# Substitutions in a minibinder for ZapA

The target is cell division protein ZapA, from Actinomycetota.

Target sequence: MRVERVRENVFTVTATGQELSALVAGARMALEVMRGAPEHAPPEAVELLERVLREFDLARGRLAGDQGGG

Starting binder sequence: SSEEAFKRVLKKMIKNMSRGELEENLRFAQFFQEKVNELFDKIFEARKGEETKEVKALRKLRDHLQLIIDVFKKVLKEKLAQ

The predicted pose of the binder on its target:
Amino acid sequence: MRVERVRENVFTVTATGQELSALVAGARMALEVMRGAPEHAPPEAVELLERVLREFDLARGRLAGDQGGG
Amino acid sequence: SSEEAFKRVLKKMIKNMSRGELEENLRFAQFFQEKVNELFDKIFEARKGEETKEVKALRKLRDHLQLIIDVFKKVLKEKLAQ
Repeated sequence: MRVERVRENVFTVTATGQELSALVAGARMALEVMRGAPEHAPPEAVELLERVLREFDLARGRLAGDQGGG
Repeated sequence: SSEEAFKRVLKKMIKNMSRGELEENLRFAQFFQEKVNELFDKIFEARKGEETKEVKALRKLRDHLQLIIDVFKKVLKEKLAQ
């Protein structure tokens, strides 16, 4: 996985499909753990993980909508 | 402490996981940690050490991810010692 700075506050991430799947699995696991201990989990990290995973799921949904050769 | 409470709750959550499940989750967590640390370092440097909202969220994620990994390692070690 490669992280490149495009502008002062803008970054791009280049990852293989396998790297992306592993990253999502790790993020999802961390979120599930934090949700299991909500009184002791940092809300800022929870909100970040929720946003990232939501955006990933939306992007996957658009790609999946294109599957099937059509 | 809040950290000890988090670890205690987490240990209870994962105590029933199989050895294989613990190993797989630990592998994913460690890969994720590596990438979170890399991302944090790049963003923190680009912000010249300023504690922006994004930096703060990443720092808290990084810190709690380490706690998660510590607990998974401990529970896995205990299962292997049985």

Every structure and outcome here is a computer prediction, with no laboratory measurement behind it.

## Mutant 1: p.Phe32Arg

What happens when arginine replaces phenylalanine in the binder's second helix?

Result: The mutant ranks far worse than the parent sequence, the best design so far. Binder Phe32 lies against ZapA's Gly26, Ala27 and Leu49. Arginine reaches Ala22, Ala25 and Gly26 instead, and the binder shifts, loosening its first helix from the target. A charged side chain probably suits this nonpolar patch poorly.

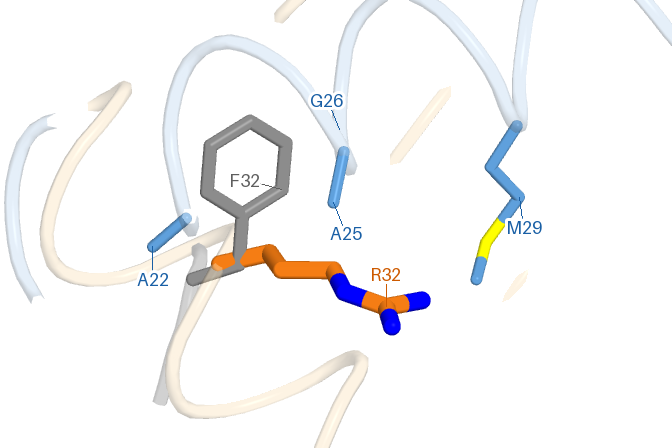
Close-up of p.Phe32Arg with the old binder laid onto the new pose, showing the old side chain in gray, the new in orange and target Ala22, Ala25, Gly26 and Met29 in blue. Throughout, dashed lines are the polar contacts of just the one model drawn; the text counts only contacts that most of the models share.

## Mutant 2: p.Leu61Thr

How does threonine compare with leucine in the third helix?

Result: This substitution is predicted to be severely damaging. Binder Leu61 rests against ZapA's Leu49, and shorter, more polar threonine may be unable to fill that space. The mutant cannot be placed reliably on the target, so its contacts are unknown.

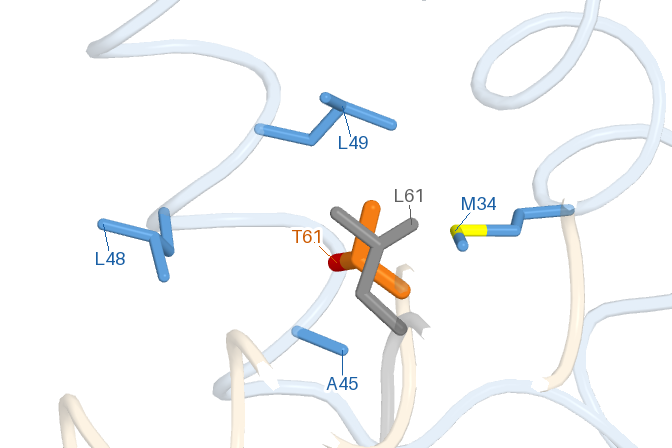
The site of p.Leu61Thr, with target Met34, Ala45, Leu48 and Leu49.

## Mutant 3: p.Phe28Tyr + p.Lys42Met

What follows from adding a hydroxyl and removing a charge in the second helix?

Result: The mutant ranks better and becomes the parent sequence. Binder Tyr28 covers ZapA's Ala22 and Ala25, as phenylalanine did, and Met42 keeps lysine's contact with target Val3. Binder Arg47 also settles against target Asn9. Methionine plausibly suits a valine neighbor better than lysine does, but neither substitution is tested alone.

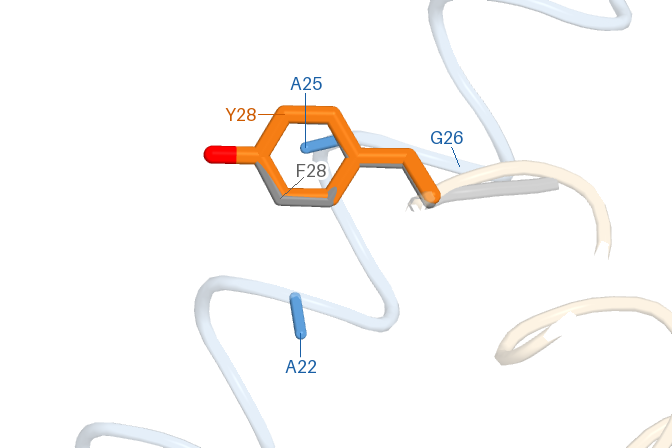
p.Phe28Tyr beside target Ala22, Ala25 and Gly26.

## Mutant 4: p.Ser2Asn + p.Lys60Tyr

How does asparagine near the N-terminus fare alongside tyrosine in the third helix?

Result: The pair ranks far worse. Binder Asn2 hydrogen-bonds to ZapA's His40, which serine only grazed. Tyr60 still touches target Pro42 and Glu44 but cannot form lysine's salt bridge to Glu44. Losing that charge pair may outweigh the new bonds, though the two effects are not separated.

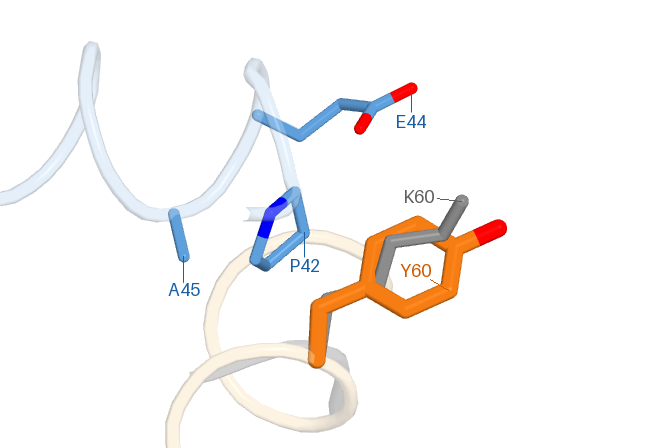
p.Lys60Tyr with target Pro42, Glu44 and Ala45.

## Mutant 5: p.Lys60Trp + p.His64Tyr

What do two larger aromatic side chains do in the third helix?

Result: Together they are predicted to be highly damaging. Binder Trp60 keeps ZapA's Pro42 but loses Glu44, salt bridge included. Tyr64 preserves histidine's contact with Pro42 and its hydrogen bond to the target's His40 backbone, and adds Met34. The missing charge or the extra bulk could be responsible.

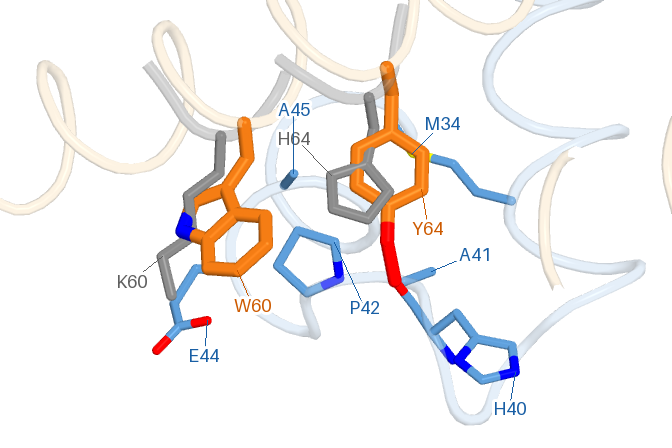
p.Lys60Trp and p.His64Tyr among target Met34, His40, Pro42 and Glu44.

## Mutant 6: p.Lys56Glu + p.His64Leu

What is the effect of a charge reversal plus a leucine in the third helix?

Result: This mutant ranks far below the parent sequence. Binder Glu56 puts a negative charge near ZapA's Glu44, where lysine made a salt bridge. Leu64 touches target Met34 but gives up Pro42 and the hydrogen bond to the His40 backbone. Charge repulsion and the lost histidine contacts may both contribute.

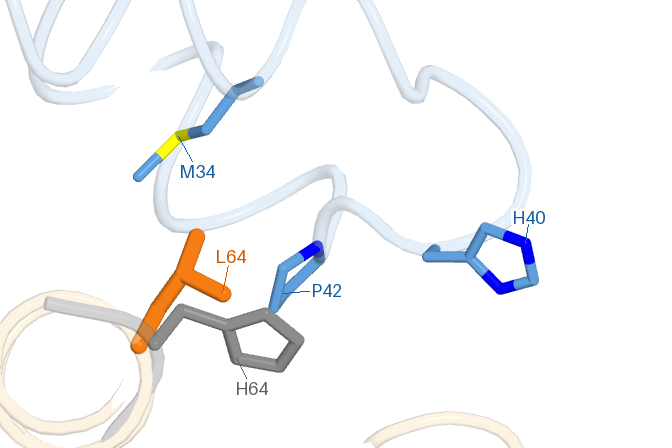
p.His64Leu near target Met34, His40 and Pro42.

## Mutant 7: p.Ser2Tyr + p.Asn25Ile

How do larger, less polar residues fare in the first and second helices?

Result: The prediction is that they are severely damaging. In the parent sequence, Ser2 skims ZapA's His40 and Asn25 meets its Met29. No dependable arrangement emerges for the mutant, so contacts cannot show which substitution matters.

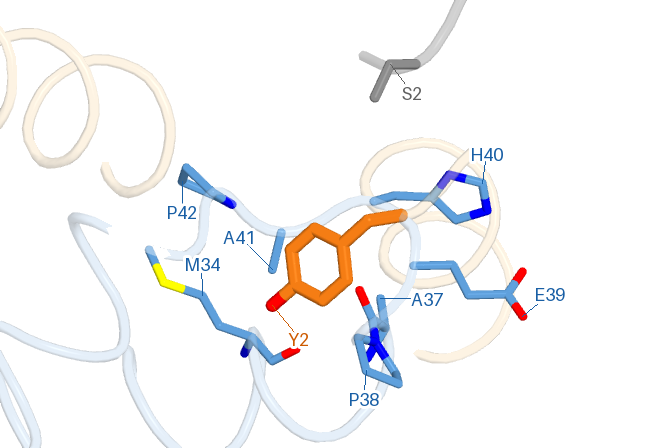
p.Ser2Tyr laid onto the earlier design's pose, near target Ala37, Pro38, Glu39 and His40.

## Mutant 8: p.Lys60Asn

What happens when asparagine alone replaces this third-helix lysine?

Result: The mutant ranks worse. Binder Asn60 still touches ZapA's Pro42, but a hydrogen bond to Glu44 replaces lysine's salt bridge and packing there. This single substitution suggests that a long, positive side chain is preferred, consistent with the tyrosine and tryptophan mutants.

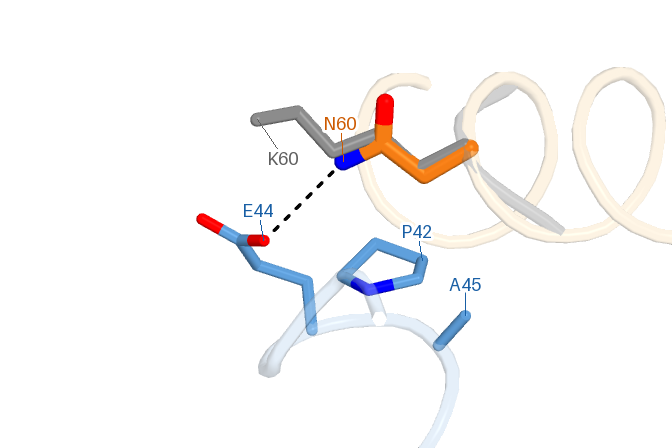
p.Lys60Asn with target Pro42, Glu44 and Ala45.

## Mutant 9: p.Lys35Leu

How does leucine compare with lysine in the second helix?

Result: Leucine is predicted to be advantageous, and this mutant becomes the parent sequence. Binder Lys35 touched ZapA's Met1 and Leu23; leucine keeps only Leu23. Nearby, binder Glu38 and Leu39 gain contacts with target Val3 and Phe11. Removing a charge from these greasy surroundings may let the helix sit closer to the target's strands.

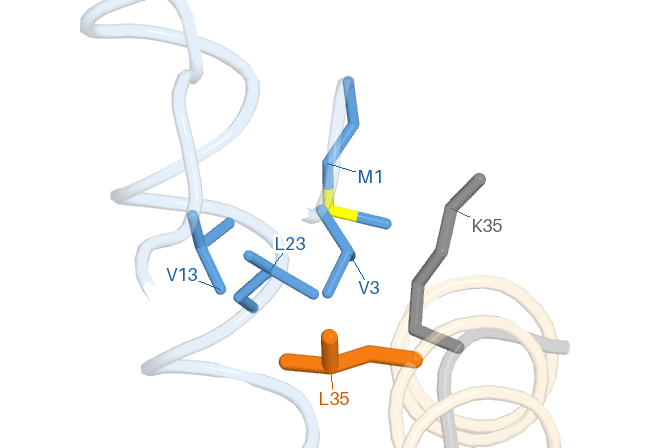
p.Lys35Leu among target Met1, Val3, Val13 and Leu23.

## Mutant 10: p.Asn25Lys

What does a positive charge do early in the second helix?

Result: It is predicted to be tolerated, with no clear gain, so the parent sequence stays. Binder Lys25 lies against ZapA's Met29 just as asparagine does, suggesting that this contact does not depend on the amide.

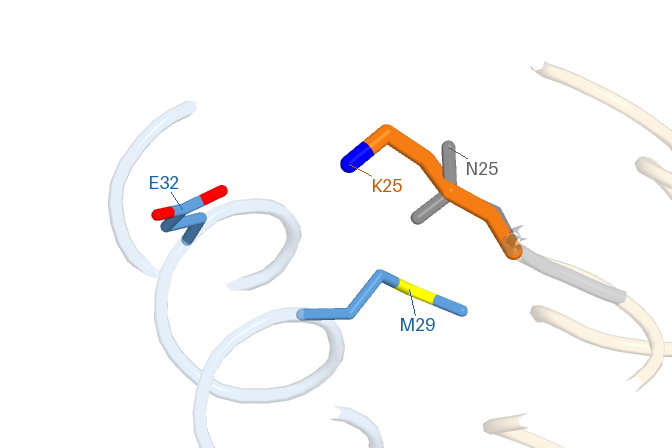
p.Asn25Lys near target Met29 and Glu32.

## Mutant 11: p.Ile43Glu + p.Ile68Met

What if an isoleucine in the second helix becomes acidic and one in the third becomes methionine?

Result: The ranking is essentially unchanged. Binder Glu43 trades contact with ZapA's Phe11 for a salt bridge to Arg5 and a hydrogen bond to the Asn9 backbone, but approaches the like-charged Glu8. These effects may cancel. Binder Met68 retains isoleucine's nonpolar partners, target Met29, Ala30 and Val33.

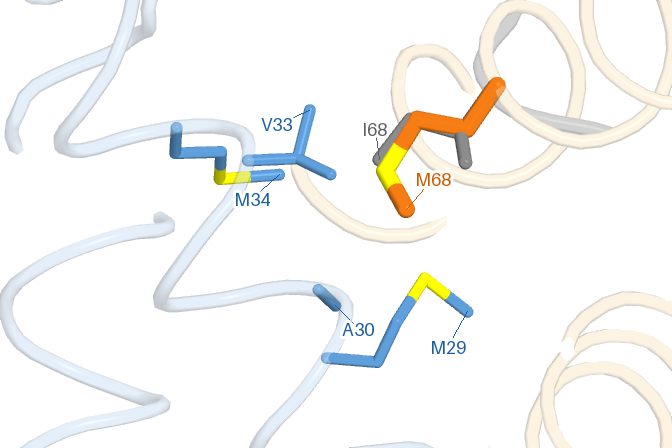
p.Ile68Met against target Met29, Ala30, Val33 and Met34.

## Mutant 12: p.Phe6Leu + p.Phe32Tyr

How does the binder respond to replacing phenylalanines in its first and second helices?

Result: It ranks far worse. Binder Phe6 spans ZapA's Val33, Met34, Ala37 and His40, whereas leucine merely brushes Val33 and Ala37. Tyr32 keeps target Gly26, Ala27 and Leu49 and adds Leu23, but its hydroxyl may be costly in this nonpolar site. This mutant alone cannot apportion the loss.

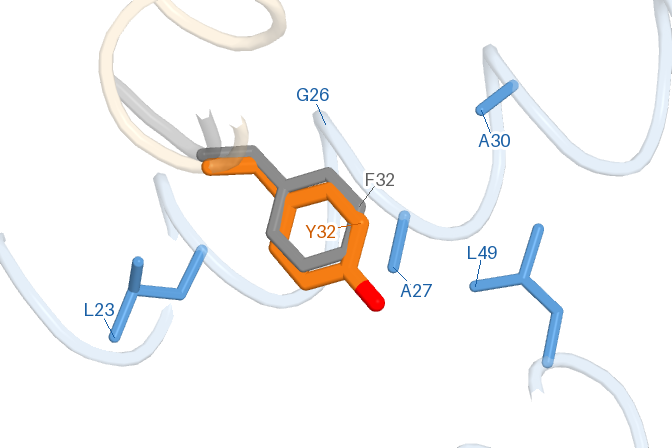
p.Phe32Tyr among target Leu23, Gly26, Ala27, Ala30 and Leu49.

## Mutant 13: p.Asn25Lys + p.Lys56Arg

What comes of pairing lysine in the second helix with arginine in the third?

Result: The mutant ranks level with the parent sequence. Binder Lys25 again meets ZapA's Met29, and Arg56 preserves the salt bridge to target Glu44. Either positive side chain appears to serve at position 56.

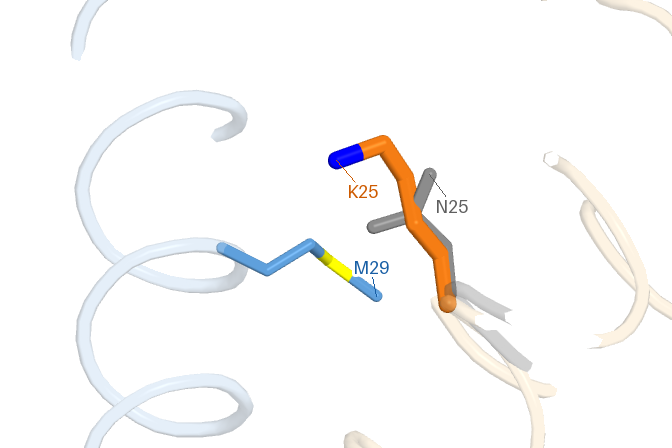
p.Asn25Lys beside target Met29.

## Mutant 14: p.Lys11Arg + p.Ala57Leu

How does a first-helix arginine combine with a third-helix leucine?

Result: The combination is predicted to be tolerated, without benefit. Binder position 11 has no lasting target contact with either side chain. Leu57 extends alanine's contact with ZapA's Glu44 to Ala45 and Leu48. Binder His64 regains a hydrogen bond to the target's His40 backbone, while Lys56 loses its salt bridge, perhaps offsetting the gains.

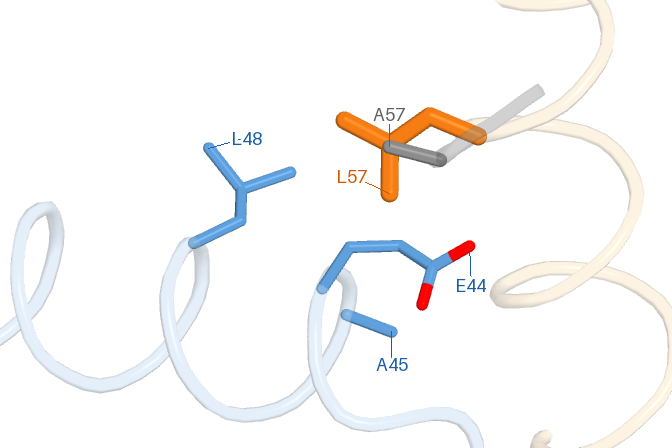
p.Ala57Leu against target Glu44, Ala45 and Leu48.

## Mutant 15: p.Phe32Val + p.Phe72Thr

What happens when small, branched residues replace rings in the second and third helices?

Result: The mutant ranks far worse. Binder Val32 touches ZapA's Leu23 and Gly26 but no longer reaches Ala27 or Leu49. Thr72 loses phenylalanine's contact with target Met29. Both probably leave nonpolar surface uncovered, and their shares of the loss are unknown.

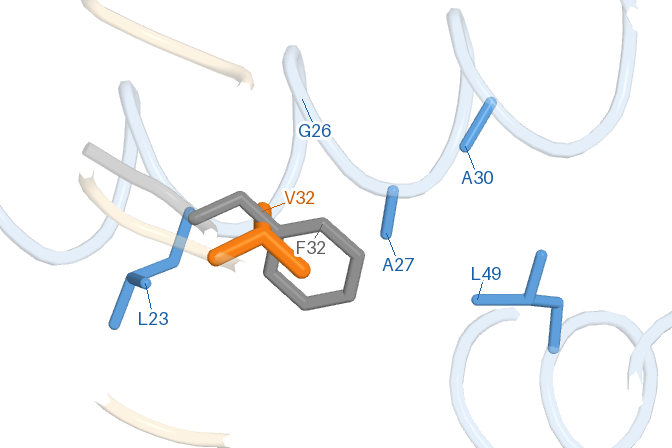
p.Phe32Val with target Leu23, Gly26, Ala27, Ala30 and Leu49.

## Mutant 16: p.Phe6Leu + p.Ala57Lys

How does leucine in the first helix fare with lysine in the third?

Result: This pair ranks about the same as the parent sequence. Binder Leu6 again only skims ZapA's Val33 and Ala37. Lys57 keeps alanine's contact with target Glu44 but sits near the positive Arg51, and binder Lys56 loses its salt bridge. Because Leu6 is tolerated here, Tyr32 becomes the likelier cause of the drop in mutant 12.

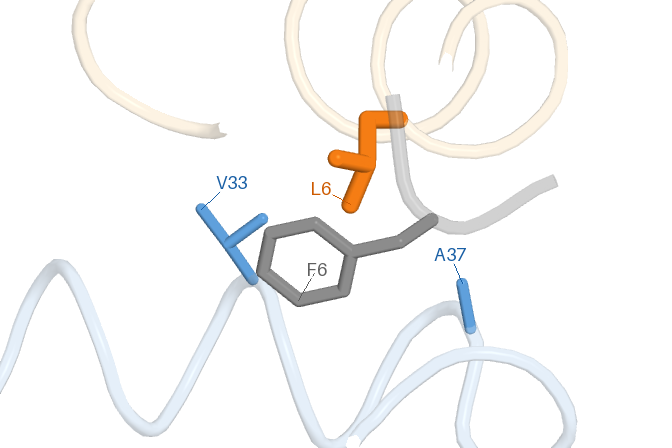
p.Phe6Leu near target Val33 and Ala37, with the old binder laid onto the new pose.

## Mutant 17: p.Asn25Glu + p.Glu38Leu

What follows when the second helix gains a glutamate at one position and loses one at another?

Result: The ranking hardly moves. Binder Glu25 makes lighter contact with ZapA's Met29 than asparagine does, and Leu38 touches target Val3 as glutamate did. A more hydrophobic partner for Val3 brings no evident gain in this pairing.

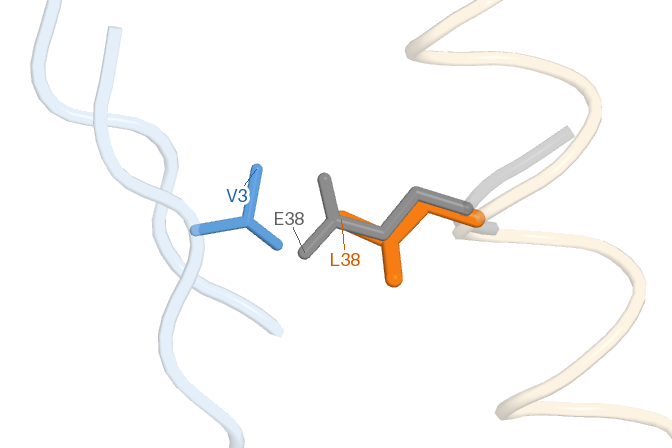
p.Glu38Leu beside target Val3.

## Mutant 18: p.Leu10Phe

How does phenylalanine compare with leucine in the first helix?

Result: The substitution is predicted to be neutral. Either side chain at binder position 10 rests on ZapA's Val33, so the ring finds no new partner. Binder Asn25 loses contact with target Met29 at no apparent cost.

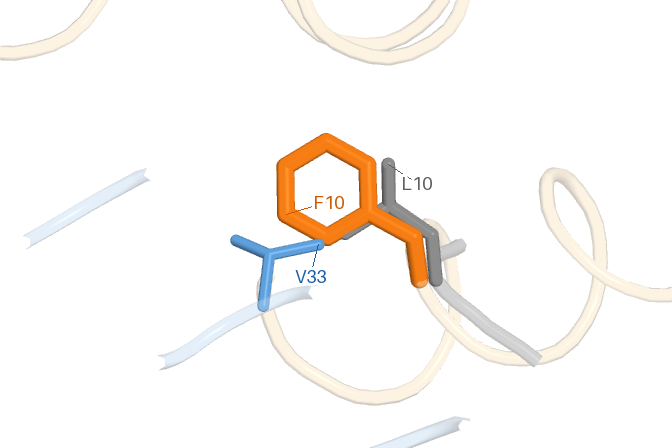
p.Leu10Phe beside target Val33.

## Mutant 19: p.Asn25Lys + p.Arg47Ala

What do lysine and alanine do at opposite ends of the second helix?

Result: They are predicted to be tolerated, leaving the parent sequence in place. Binder Lys25 keeps the contact with ZapA's Met29. Arg47 only grazes target Glu8 and Asn9 in the parent sequence, which may explain why alanine can forgo those contacts.

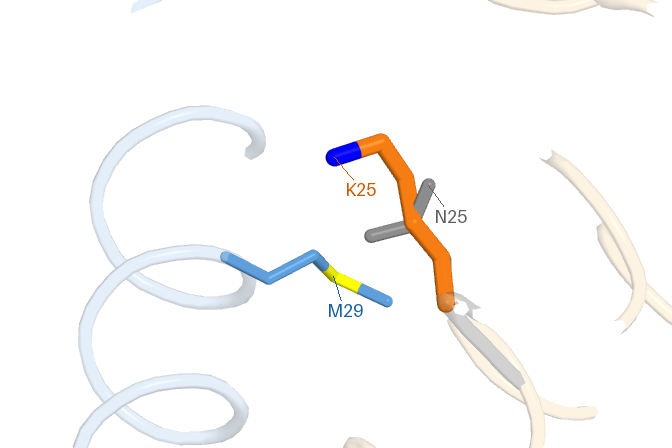
p.Asn25Lys next to target Met29.

## The best design

Mutant 9 is the overall best, carrying p.Phe28Tyr + p.Lys35Leu + p.Lys42Met. It ranks better than the starting binder, and its interface is predicted with confidence.

Final binder sequence: SSEEAFKRVLKKMIKNMSRGELEENLRYAQFFQELVNELFDMIFEARKGEETKEVKALRKLRDHLQLIIDVFKKVLKEKLAQ

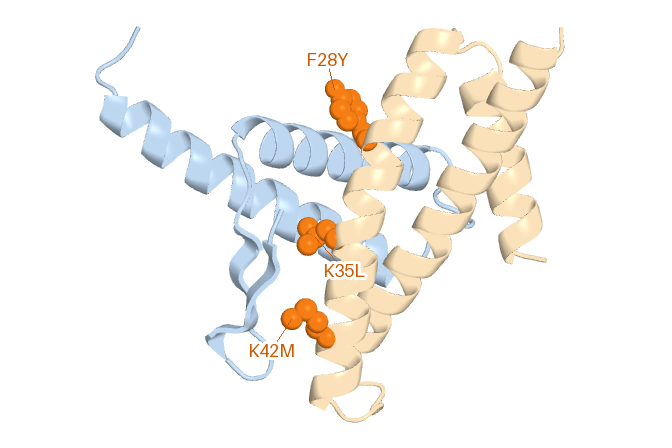
The whole final complex, with the target pale blue, the binder pale orange and side chains that differ from the start as orange spheres.

## What ZapA wants from a binder

The predictions favor a nonpolar center, with binder Phe32 over target Gly26, Ala27 and Leu49, and binder Leu61 against Leu49. Avoid arginine at 32 and threonine at 61. Tyrosine and valine at 32 also look unfavorable, though each is tested only in a pair. Binder Ile68 and Phe72 extend the nonpolar cover to target Met29.

Along the second helix, the predictions favor leucine over lysine at 35, facing target Leu23. They also favor Tyr28 and Met42 as a pair, facing target Ala22 and Ala25, and Val3 and Phe11, respectively.

Near target Pro42 and Glu44, binder Lys60 is preferred for its apparent combination of reach and charge. Keeping His64 and avoiding an acid at 56 are prudent, although that evidence comes from paired substitutions, and the Lys56 salt bridge itself can be lost without a drop in rank. Both mutants that enlarge binder Ser2 rank far worse, with the same uncertainty about cause.

Binder positions 6, 10, 11, 25, 38, 43, 47, 57 and 68 each accept a substitution in at least one mutant, without predicted gain. Extra contacts alone do not raise the ranking; the predictions favor side chains whose size and polarity match the surface they face.